Target, a ribonuclease HI-related protein from Desulfitobacteriaceae: MDFEVYTDGSYINGRYSYGYAFIKDEQVVLESKGVGADLEAAKMRNVAGEIAAVQHAVERAKTMGVRICIYHDYSGISEWVNGNWQAKNKFTQAYVSYMRENHDYYELKKVTGHSGNRFNDYVDRLAKEALGIKP

Starting binder, a nanobody (VHH): QVQLVESGGGLVQAGGSLRLSCAASGSENPLQFAGWYRQAPGKQRELVAAIFSNGFTKYADSVKGRFTLSRDNAKNTVYLQMNSLKPEDTAVYYCNVFERGDYWGQGTQVTVSS

Modelled complex:
């Protein structure tokens, strides 16, 4: 694995956002944030943001020709891809298709809780900033 | 809006050297990534060498020891020194940078004759 990556999503008033950060040697070496526009995805609230963060991170890794270990805190990120959860809407189905097509670029690792991990806090802040939410 | 100016390509004999330059202008934020990609006819674009904001570099196995990537932050320019060139290095070389999104150069032809 070339990089560790942290992802998070956020949601306010019908809008969702994503944030991700690539980590090397305990340093943020690349980060991004943005707002999602898919109205059906917005019904999933901050989960839509987490999905978007993971997909954007994988697409970035694909472009850079690197393999990433993604730390995420929502079970659906991995459970939909491995088939333990059924992807029932078009947004989650598209996510699963994309992730399976690009499986060579990533591994997924679920983290539990917000136990003071500074990078998880970092991407939480990125996702909130994308929506204009002050910390 | 980031704009990229690539230079330094051309025709060279096998065993020779070339130095590619990619100058980025119009950036409102620091470049987080810069890299060189190449595409030979009938093949997919592949990463050749990349440098991250912290100085970490990555090279394709096929160019390790022959190509060196460097960066001049004051000029916002990335260089690829290509030594010991081989005919299989013949391709269009593209610069890619990531600021807040991807920006791609127009490409510069490198042709290595035997």
């Amino acid at each position: 694995m070339d990089f560790e990556v942290y992802t998070d999503g956020s949601y306010i008033n019908g809008r969702y956002s994503y944030g991700y950060a690539f980590i090397k040697d305990e340093q943020v070496v690349l980060e991004s944030k943005g707002v999602g526009a898919d109205l059906e995805a917005a019904k999933m609230r901050n989960v839509a943001g987490e999905i978007a963060a993971v997909q954007h991170a994988v697409e970035r890794a694909k472009t850079m020709g690197v393999r990433i270990c993604i730390y995420h805190d929502y079970s659906g990120i991995s459970e939909w891809v491995n088939g333990n959860w059924q992807a029932k809407n078009k947004f989650t189905q598209a996510y699963v298709s994309y992730m399976r097509e690009n499986h060579d670029y990533y591994e997924l690792k679920k983290v539990t809780g917000h136990s003071g991990n500074r990078f998880n806090d970092y991407v939480d802040r990125l996702a909130k900033e994308a929506l204009g939410i002050k910390p | 809006q980031v704009q990229l100016v690539e230079s330094g390509g051309g025709l060279v004999q096998a065993g020779g050297s070339l130095r590619l330059s990619c100058a980025a202008s119009g950036s409102e934020n620091p470049l987080q990534f810069a890299g060189w990609y190449r595409q030979a006819p009938g093949k997919q674009r592949e990463l050749v060498a990349a440098i991250f904001s912290n100085g970490f570099t990555k090279y394709a196995d096929s160019v390790k020891g022959r190509f060196t990537l460097s960066r001049d932050n004051a000029k916002n320019t990335v260089y690829l020194q290509m030594n010991s060139l081989k005919p299989e290095d013949t391709a269009v070389y593209y610069c890619n940078v990531f600021e807040r999104g991807d920006y791609w150069g127009q490409g510069t032809q490198v042709t290595v004759s035997s």

The site on the target spans strands and a helix. Phe3, Val29 and Leu30 on the strands, Met64 on the helix and Val66 in a loop offer a hydrophobic surface. The backbone from Val29 to Lys33 offers hydrogen bonds, and the helix adds positively charged Arg60.

Residues are numbered sequentially along each chain, not by an antibody scheme. All mutations are in the binder, and each variant is compared with the reference, the best design so far. Structures and effects on binding alike are computed rather than measured, so they may be mistaken.

What do F56P and F98Y do to the starting design? Phe56 in CDR2 rests against the target's Phe3 and Lys24, and Phe98 in CDR3 against its Leu30, Ser32 and Arg60. Predicted affinity falls sharply, and the model cannot place the binder reliably. Proline may distort CDR2, or the tyrosine hydroxyl may fit poorly between strand and helix.

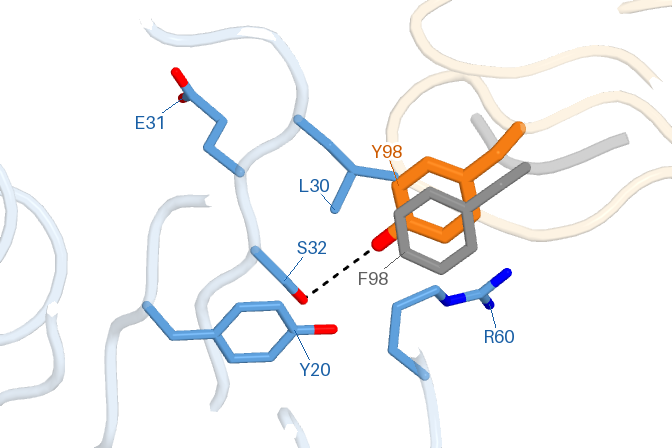
F98Y near target Leu30, Ser32 and Arg60, with the old side chain gray, the new one orange and target residues blue. In every panel, a dashed line is a polar contact in that particular model; the text follows the consensus of the predictions, so the two can differ.

How do F33S, N54F, F56L and D102Y fare together? On the target, the old residues respectively touch Met64, touch Val29, meet Phe3 and Lys24, and form a salt bridge with Arg60. By the model, this variant is far less likely to bind, and its position is uncertain. Giving up both hydrophobic cover for Met64 and a charged partner for Arg60 is a plausible cause.

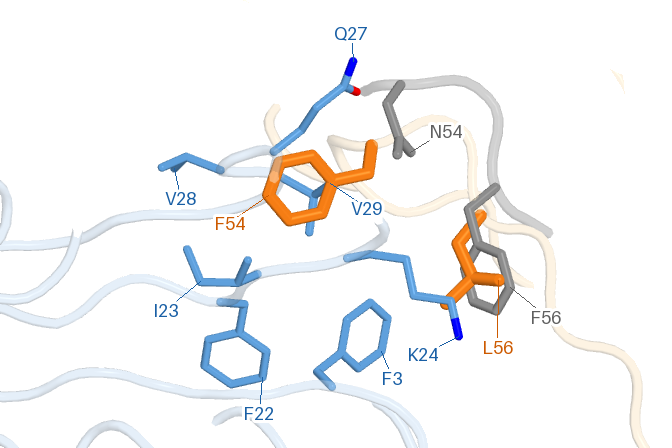
N54F and F56L, overlaid on the reference pose, near target Phe3, Lys24 and Val29.

What about F56L, K58F, F98Y and D102T? These alter the rings beside the target's Phe3 and Leu30, and replace the binder's Lys58 and Asp102, which form salt bridges with target Asp2 and Arg60. The set is expected to reduce affinity greatly. No dependable arrangement emerges, perhaps because two charge pairs go at once.

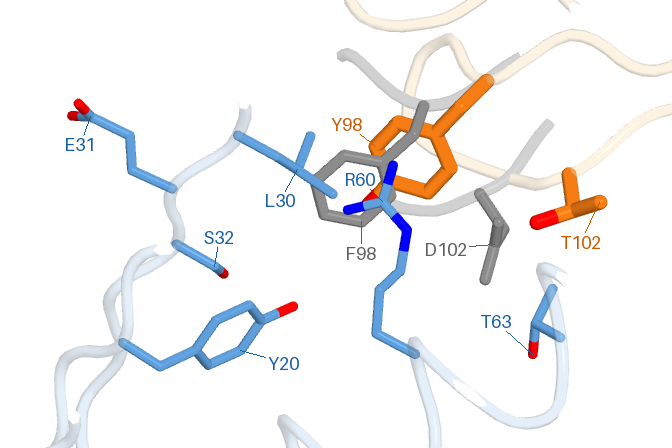
F98Y and D102T beside target Leu30, Arg60 and Thr63.

What happens with F52V and F98R? The binder's Phe52 contacts target Phe3 and Met64, while Phe98 lies against target Leu30, Ser32 and Arg60. Predicted affinity drops steeply, with no clear binding geometry. Valine may be too short for the hydrophobic surface, and arginine would bring a positive charge close to Arg60.

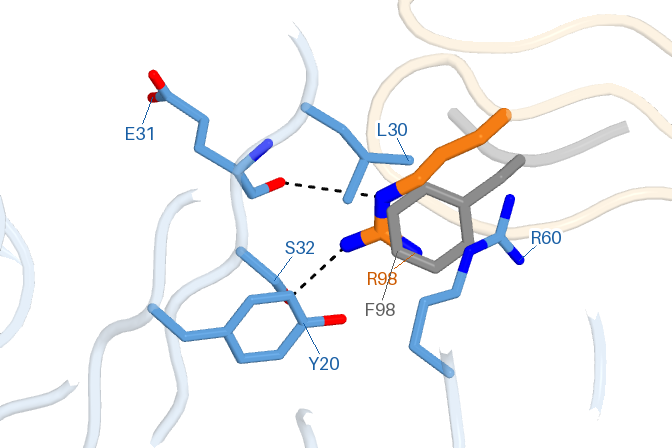
F98R among target Tyr20, Leu30, Ser32 and Arg60.

How does the binder respond to F33W and D102E? Its Phe33 touches target Met64, and its Asp102 pairs with target Arg60. Predicted affinity falls. Trp33 still meets Met64, and Glu102 keeps the salt bridge while reaching target Thr63, so the contacts do not explain the decline.

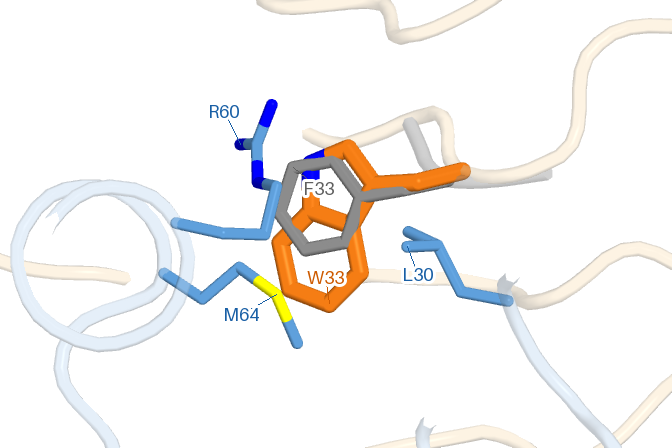
F33W next to target Leu30, Arg60 and Met64.

What follows from F52Y and D102G? The first alters the ring against target Phe3 and Met64, the second the partner of target Arg60. Binding becomes much less likely in the model, which settles on no trustworthy placement. Glycine cannot form the salt bridge, and a hydroxyl may be costly to bury among nonpolar groups.

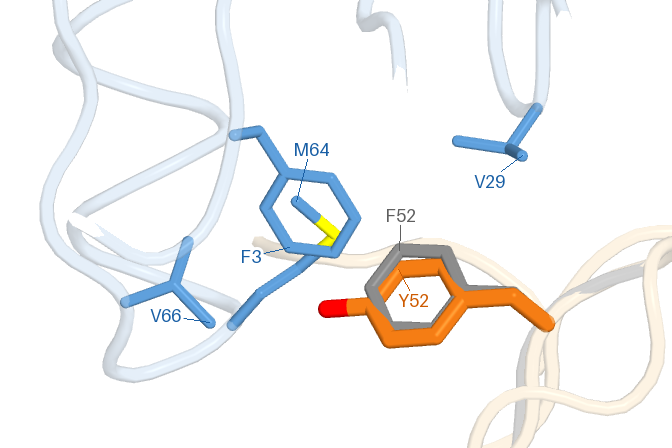
F52Y, overlaid on the reference pose, near target Phe3, Val29, Met64 and Val66.

What is the effect of S53H and N54W? The binder's Ser53 hydrogen-bonds to the backbone of target Val29, which its Asn54 also touches. The pair is expected to reduce affinity. His53 keeps the bond and leans on Val29, Trp54 meets target Phe3 and Val29, and the binder's Arg100 gains a backbone hydrogen bond to target Ser32. These added contacts leave the loss unexplained.

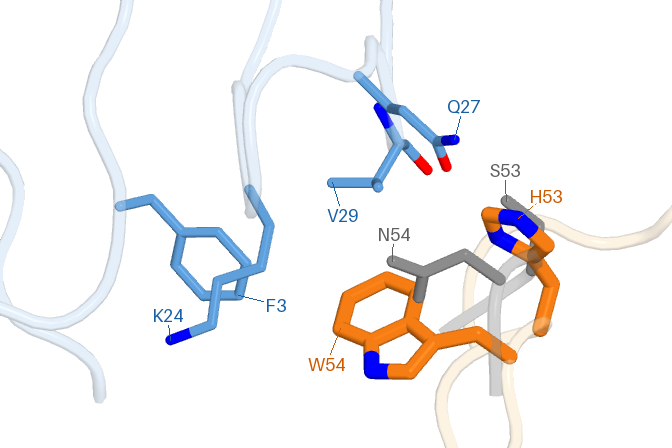
S53H and N54W near target Phe3, Gln27 and Val29.

How do F52I and F56L compare with the rings they replace? Both phenylalanines touch target Phe3, with Phe52 also meeting target Met64 and Phe56 target Lys24. Predicted affinity rises, and this variant becomes the reference. Ile52 keeps both contacts and adds target Val29, while Leu56 makes no consistent contact. The binder's Arg100 gains a salt bridge with target Glu31 and a backbone hydrogen bond to target Ser32. The smaller side chains may let the binder settle differently. F56L also appears in two poorly rated variants above, which suggests that its companions matter.

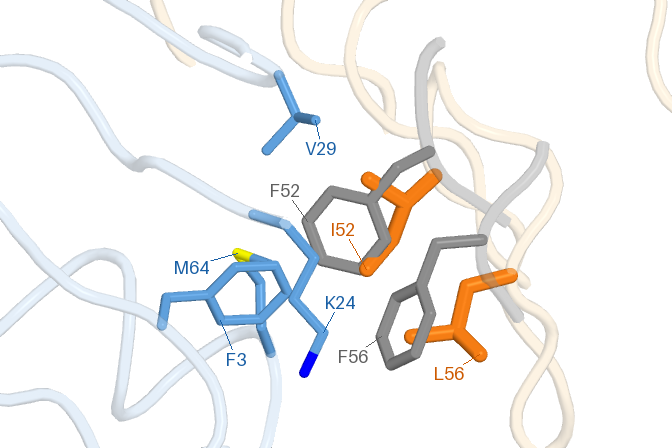
F52I and F56L with target Phe3, Lys24, Val29 and Met64.

What comes of I52F, N54T, K58M and E99D? In this reference, Ile52 contacts target Phe3, Val29 and Met64, and Asn54 touches Val29. Lys58 now hydrogen-bonds to the backbone of target Gly65, and the binder's Glu99 has no regular target partner. The combination is expected to enhance affinity and is carried forward. The restored Phe52 adds target Leu30, Thr54 stays on Val29, and Met58 lies against target Phe3 and Val66. Broader hydrophobic coverage probably outweighs losses that include the binder's Ser53 hydrogen bond, though no single mutation can take the credit.

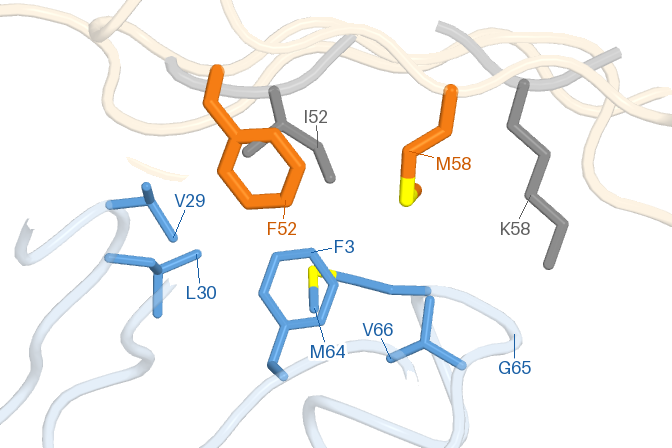
I52F and K58M beside target Phe3, Val29, Leu30, Met64 and Val66.

Where do Q32K and F98G lead? The binder's Gln32 touches target Leu30 and Glu31 and hydrogen-bonds to the latter's backbone, while Phe98 spans target Leu30 and Arg60. The variant is less likely to bind, by the model. Lys32 makes no lasting contact, and the backbones of binder Gly98 and Asp99 bond to Arg60 in place of binder Asn96 and Asp102. The binder's Phe33 and Asp99 now reach Leu30, but this rearrangement apparently compensates only in part.

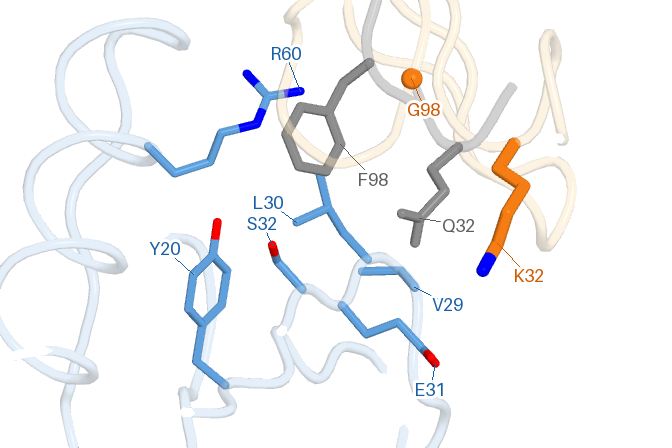
Q32K and F98G near target Leu30, Glu31 and Arg60.

What do T54P and D102L bring? The binder's Thr54 sits against target Val29, and its Asp102 pairs with target Arg60. Predicted affinity falls a long way, and the complex is poorly defined. Leucine cannot balance the arginine's charge, and proline may also strain CDR2.

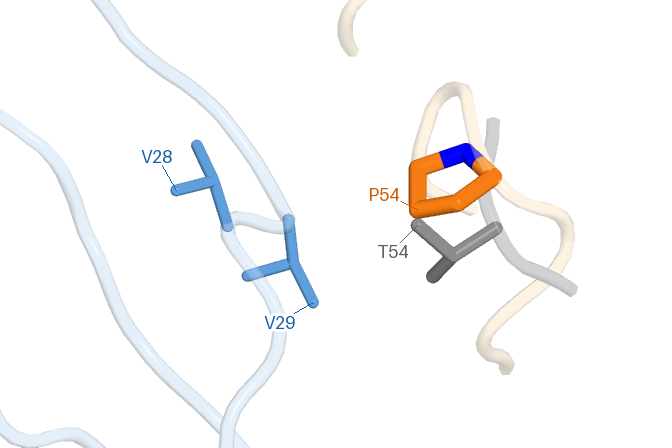
T54P beside target Val28 and Val29.

How about F98Y with D102W? Both old residues engage target Arg60, Phe98 through its ring, which also touches target Leu30, and Asp102 through its charge. A large loss of affinity is predicted. Trp102 contacts target Arg60, Thr63 and Met64, but the salt bridge and the binder's Asn96 hydrogen bond disappear, and Tyr98 loses Leu30. Bulk seems a poor substitute for polar partners around arginine.

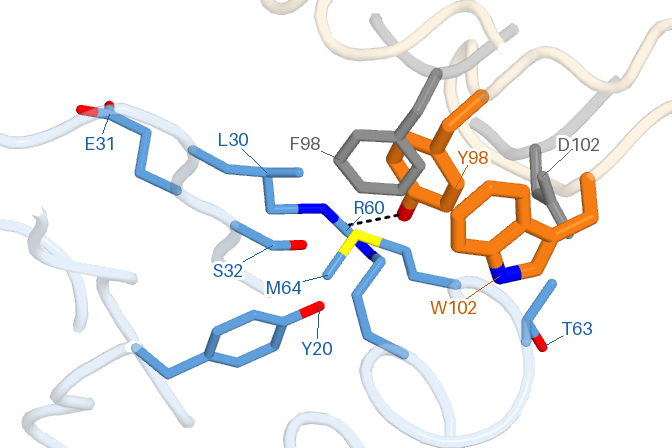
F98Y and D102W with target Leu30, Arg60, Thr63 and Met64.

What changes with F33R and L56E? The binder's Phe33 covers target Met64, and in the current reference its Leu56 touches target Phe3 and Lys24. The model rates binding as far less likely and finds no convincing orientation. Although glutamate could in principle pair with Lys24, both mutations put charges against hydrophobic groups, where shedding water is probably expensive.

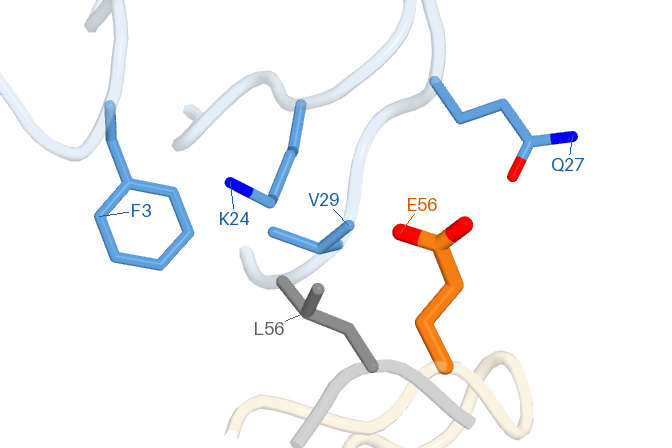
L56E near target Phe3, Lys24 and Val29.

What results from L31I and A34T? Neither Leu31 nor Ala34, both in the binder's CDR1, is in sustained contact with the target. Predicted affinity rises, making this the new reference. Ile31 and Thr34 do not engage the target either, so contacts cannot account for the gain. One or both of these beta-branched residues might help shape the loop.

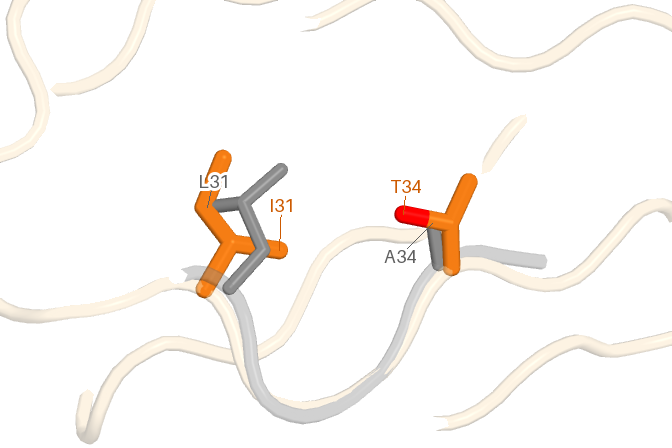
L31I and A34T, with no target residue close enough to be drawn.

How do F33I, F52Y, F98K and D102R work out? On the target, the ring at 33 meets Met64, the ring at 52 meets Phe3, Val29, Leu30 and Met64, and the ring at 98 meets Leu30 and Arg60, with which binder Asp102 pairs. The mutations are expected to reduce affinity severely, and no reliable complex is found. Two new positive charges near Arg60 are a likely burden, though the hydrophobic fit may suffer too.

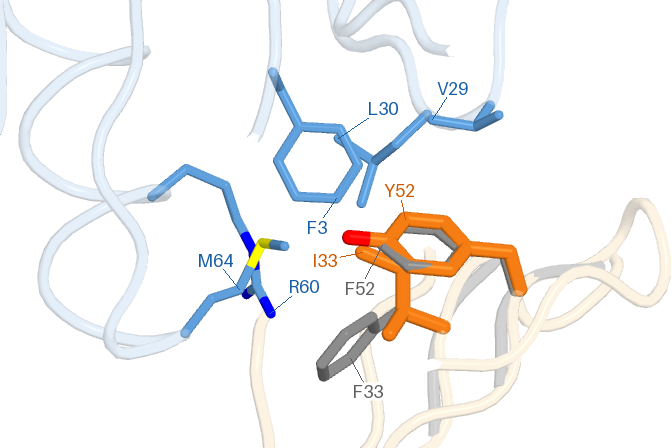
F33I and F52Y, overlaid on the reference pose, near target Phe3, Val29, Leu30 and Met64.

What about F33Y, R100I, G101N and D102E? In the binder, Phe33 touches target Met64, Arg100 bonds to the backbone of target Lys33, Gly101 has no consistent contact, and Asp102 pairs with target Arg60. Predicted affinity is essentially unchanged, so the reference stays. Tyr33 adds target Leu30, the Ile100 backbone bonds to target Ser32, and Glu102 keeps the salt bridge while bonding to target Thr63. The binder's Tyr37 shifts from Met64 to Thr63. Keeping a ring at 33 and an acid at 102 may help, although that did not suffice with F33W and D102E.

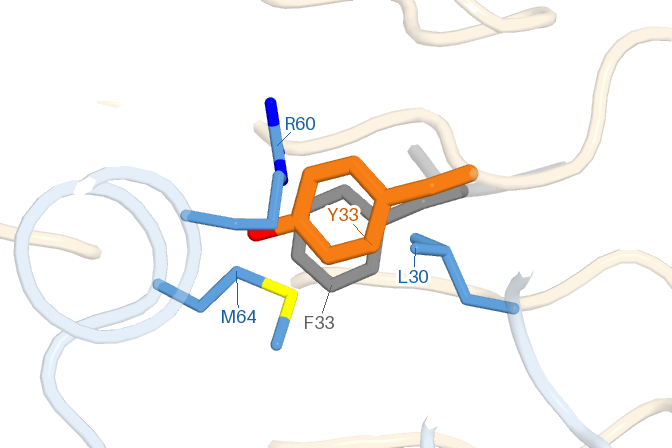
F33Y beside target Leu30, Arg60 and Met64.

What happens when F52L and L56F swap two side chains? Both old residues touch target Phe3 and Val29, with Phe52 also reaching target Leu30 and Met64, and Leu56 target Lys24. Predicted affinity falls sharply. Leu52 misses Leu30 and Met64, and Phe56 misses Val29. The binder's Tyr37 trades Met64 for target Thr63, and its Met58 loses target Val66. The composition is the same, so the placement of each shape appears to matter.

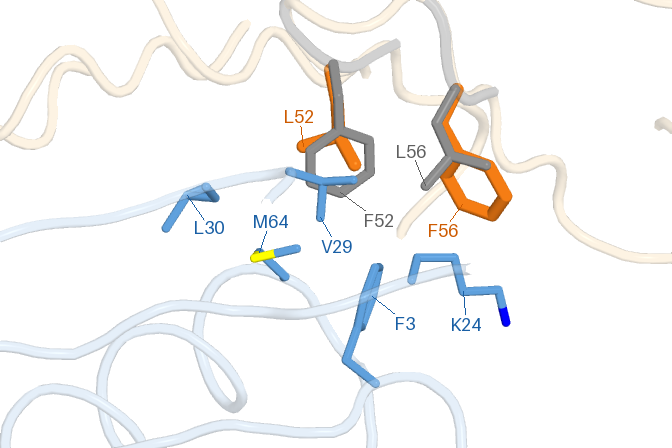
F52L and L56F with target Phe3, Lys24, Val29, Leu30 and Met64.

The best design overall carries L31I, A34T, N54T, F56L, K58M and E99D. Its interface is modelled with confidence, and its predicted affinity is far above that of the starting nanobody.

Its sequence is: QVQLVESGGGLVQAGGSLRLSCAASGSENPIQFTGWYRQAPGKQRELVAAIFSTGLTMYADSVKGRFTLSRDNAKNTVYLQMNSLKPEDTAVYYCNVFDRGDYWGQGTQVTVSS

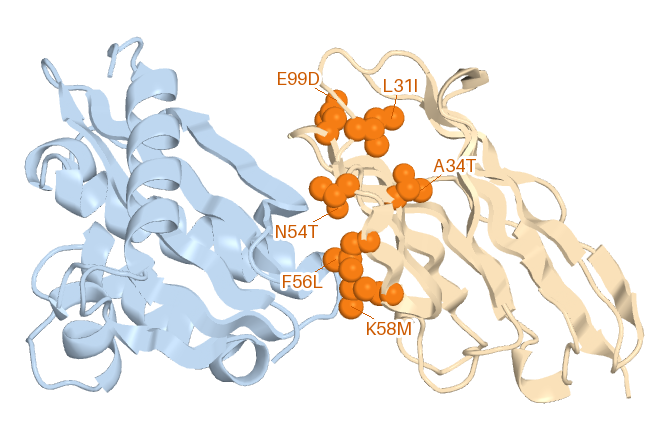
The whole final complex, with the target pale blue, the binder pale orange and side chains that differ from the start as orange spheres.

The predictions favor a binder that covers the target's Phe3, Val29, Leu30, Met64 and Val66 with well-fitted hydrophobic side chains. That means phenylalanine at binder positions 33, 52 and 98, leucine at 56 and methionine at 58, with a small residue such as threonine at 54. Tyrosine at 33 and isoleucine at 52 are tolerated in the combinations tried. Around this core, the model favors an acid at 102 and asparagine at 96 facing target Arg60, while binder Gln32, Tyr37 and Arg100 hydrogen-bond to the target's backbone. The binder's Ile31 and Thr34, as a pair, appear to help indirectly.

The predictions disfavor charges on the hydrophobic surface, positive residues near target Arg60 and, most consistently, loss of the acid at 102. Variants with proline at 54 or 56, or tyrosine at 52 or 98, also fare poorly. Because every variant combines mutations, these preferences for single positions remain inferences.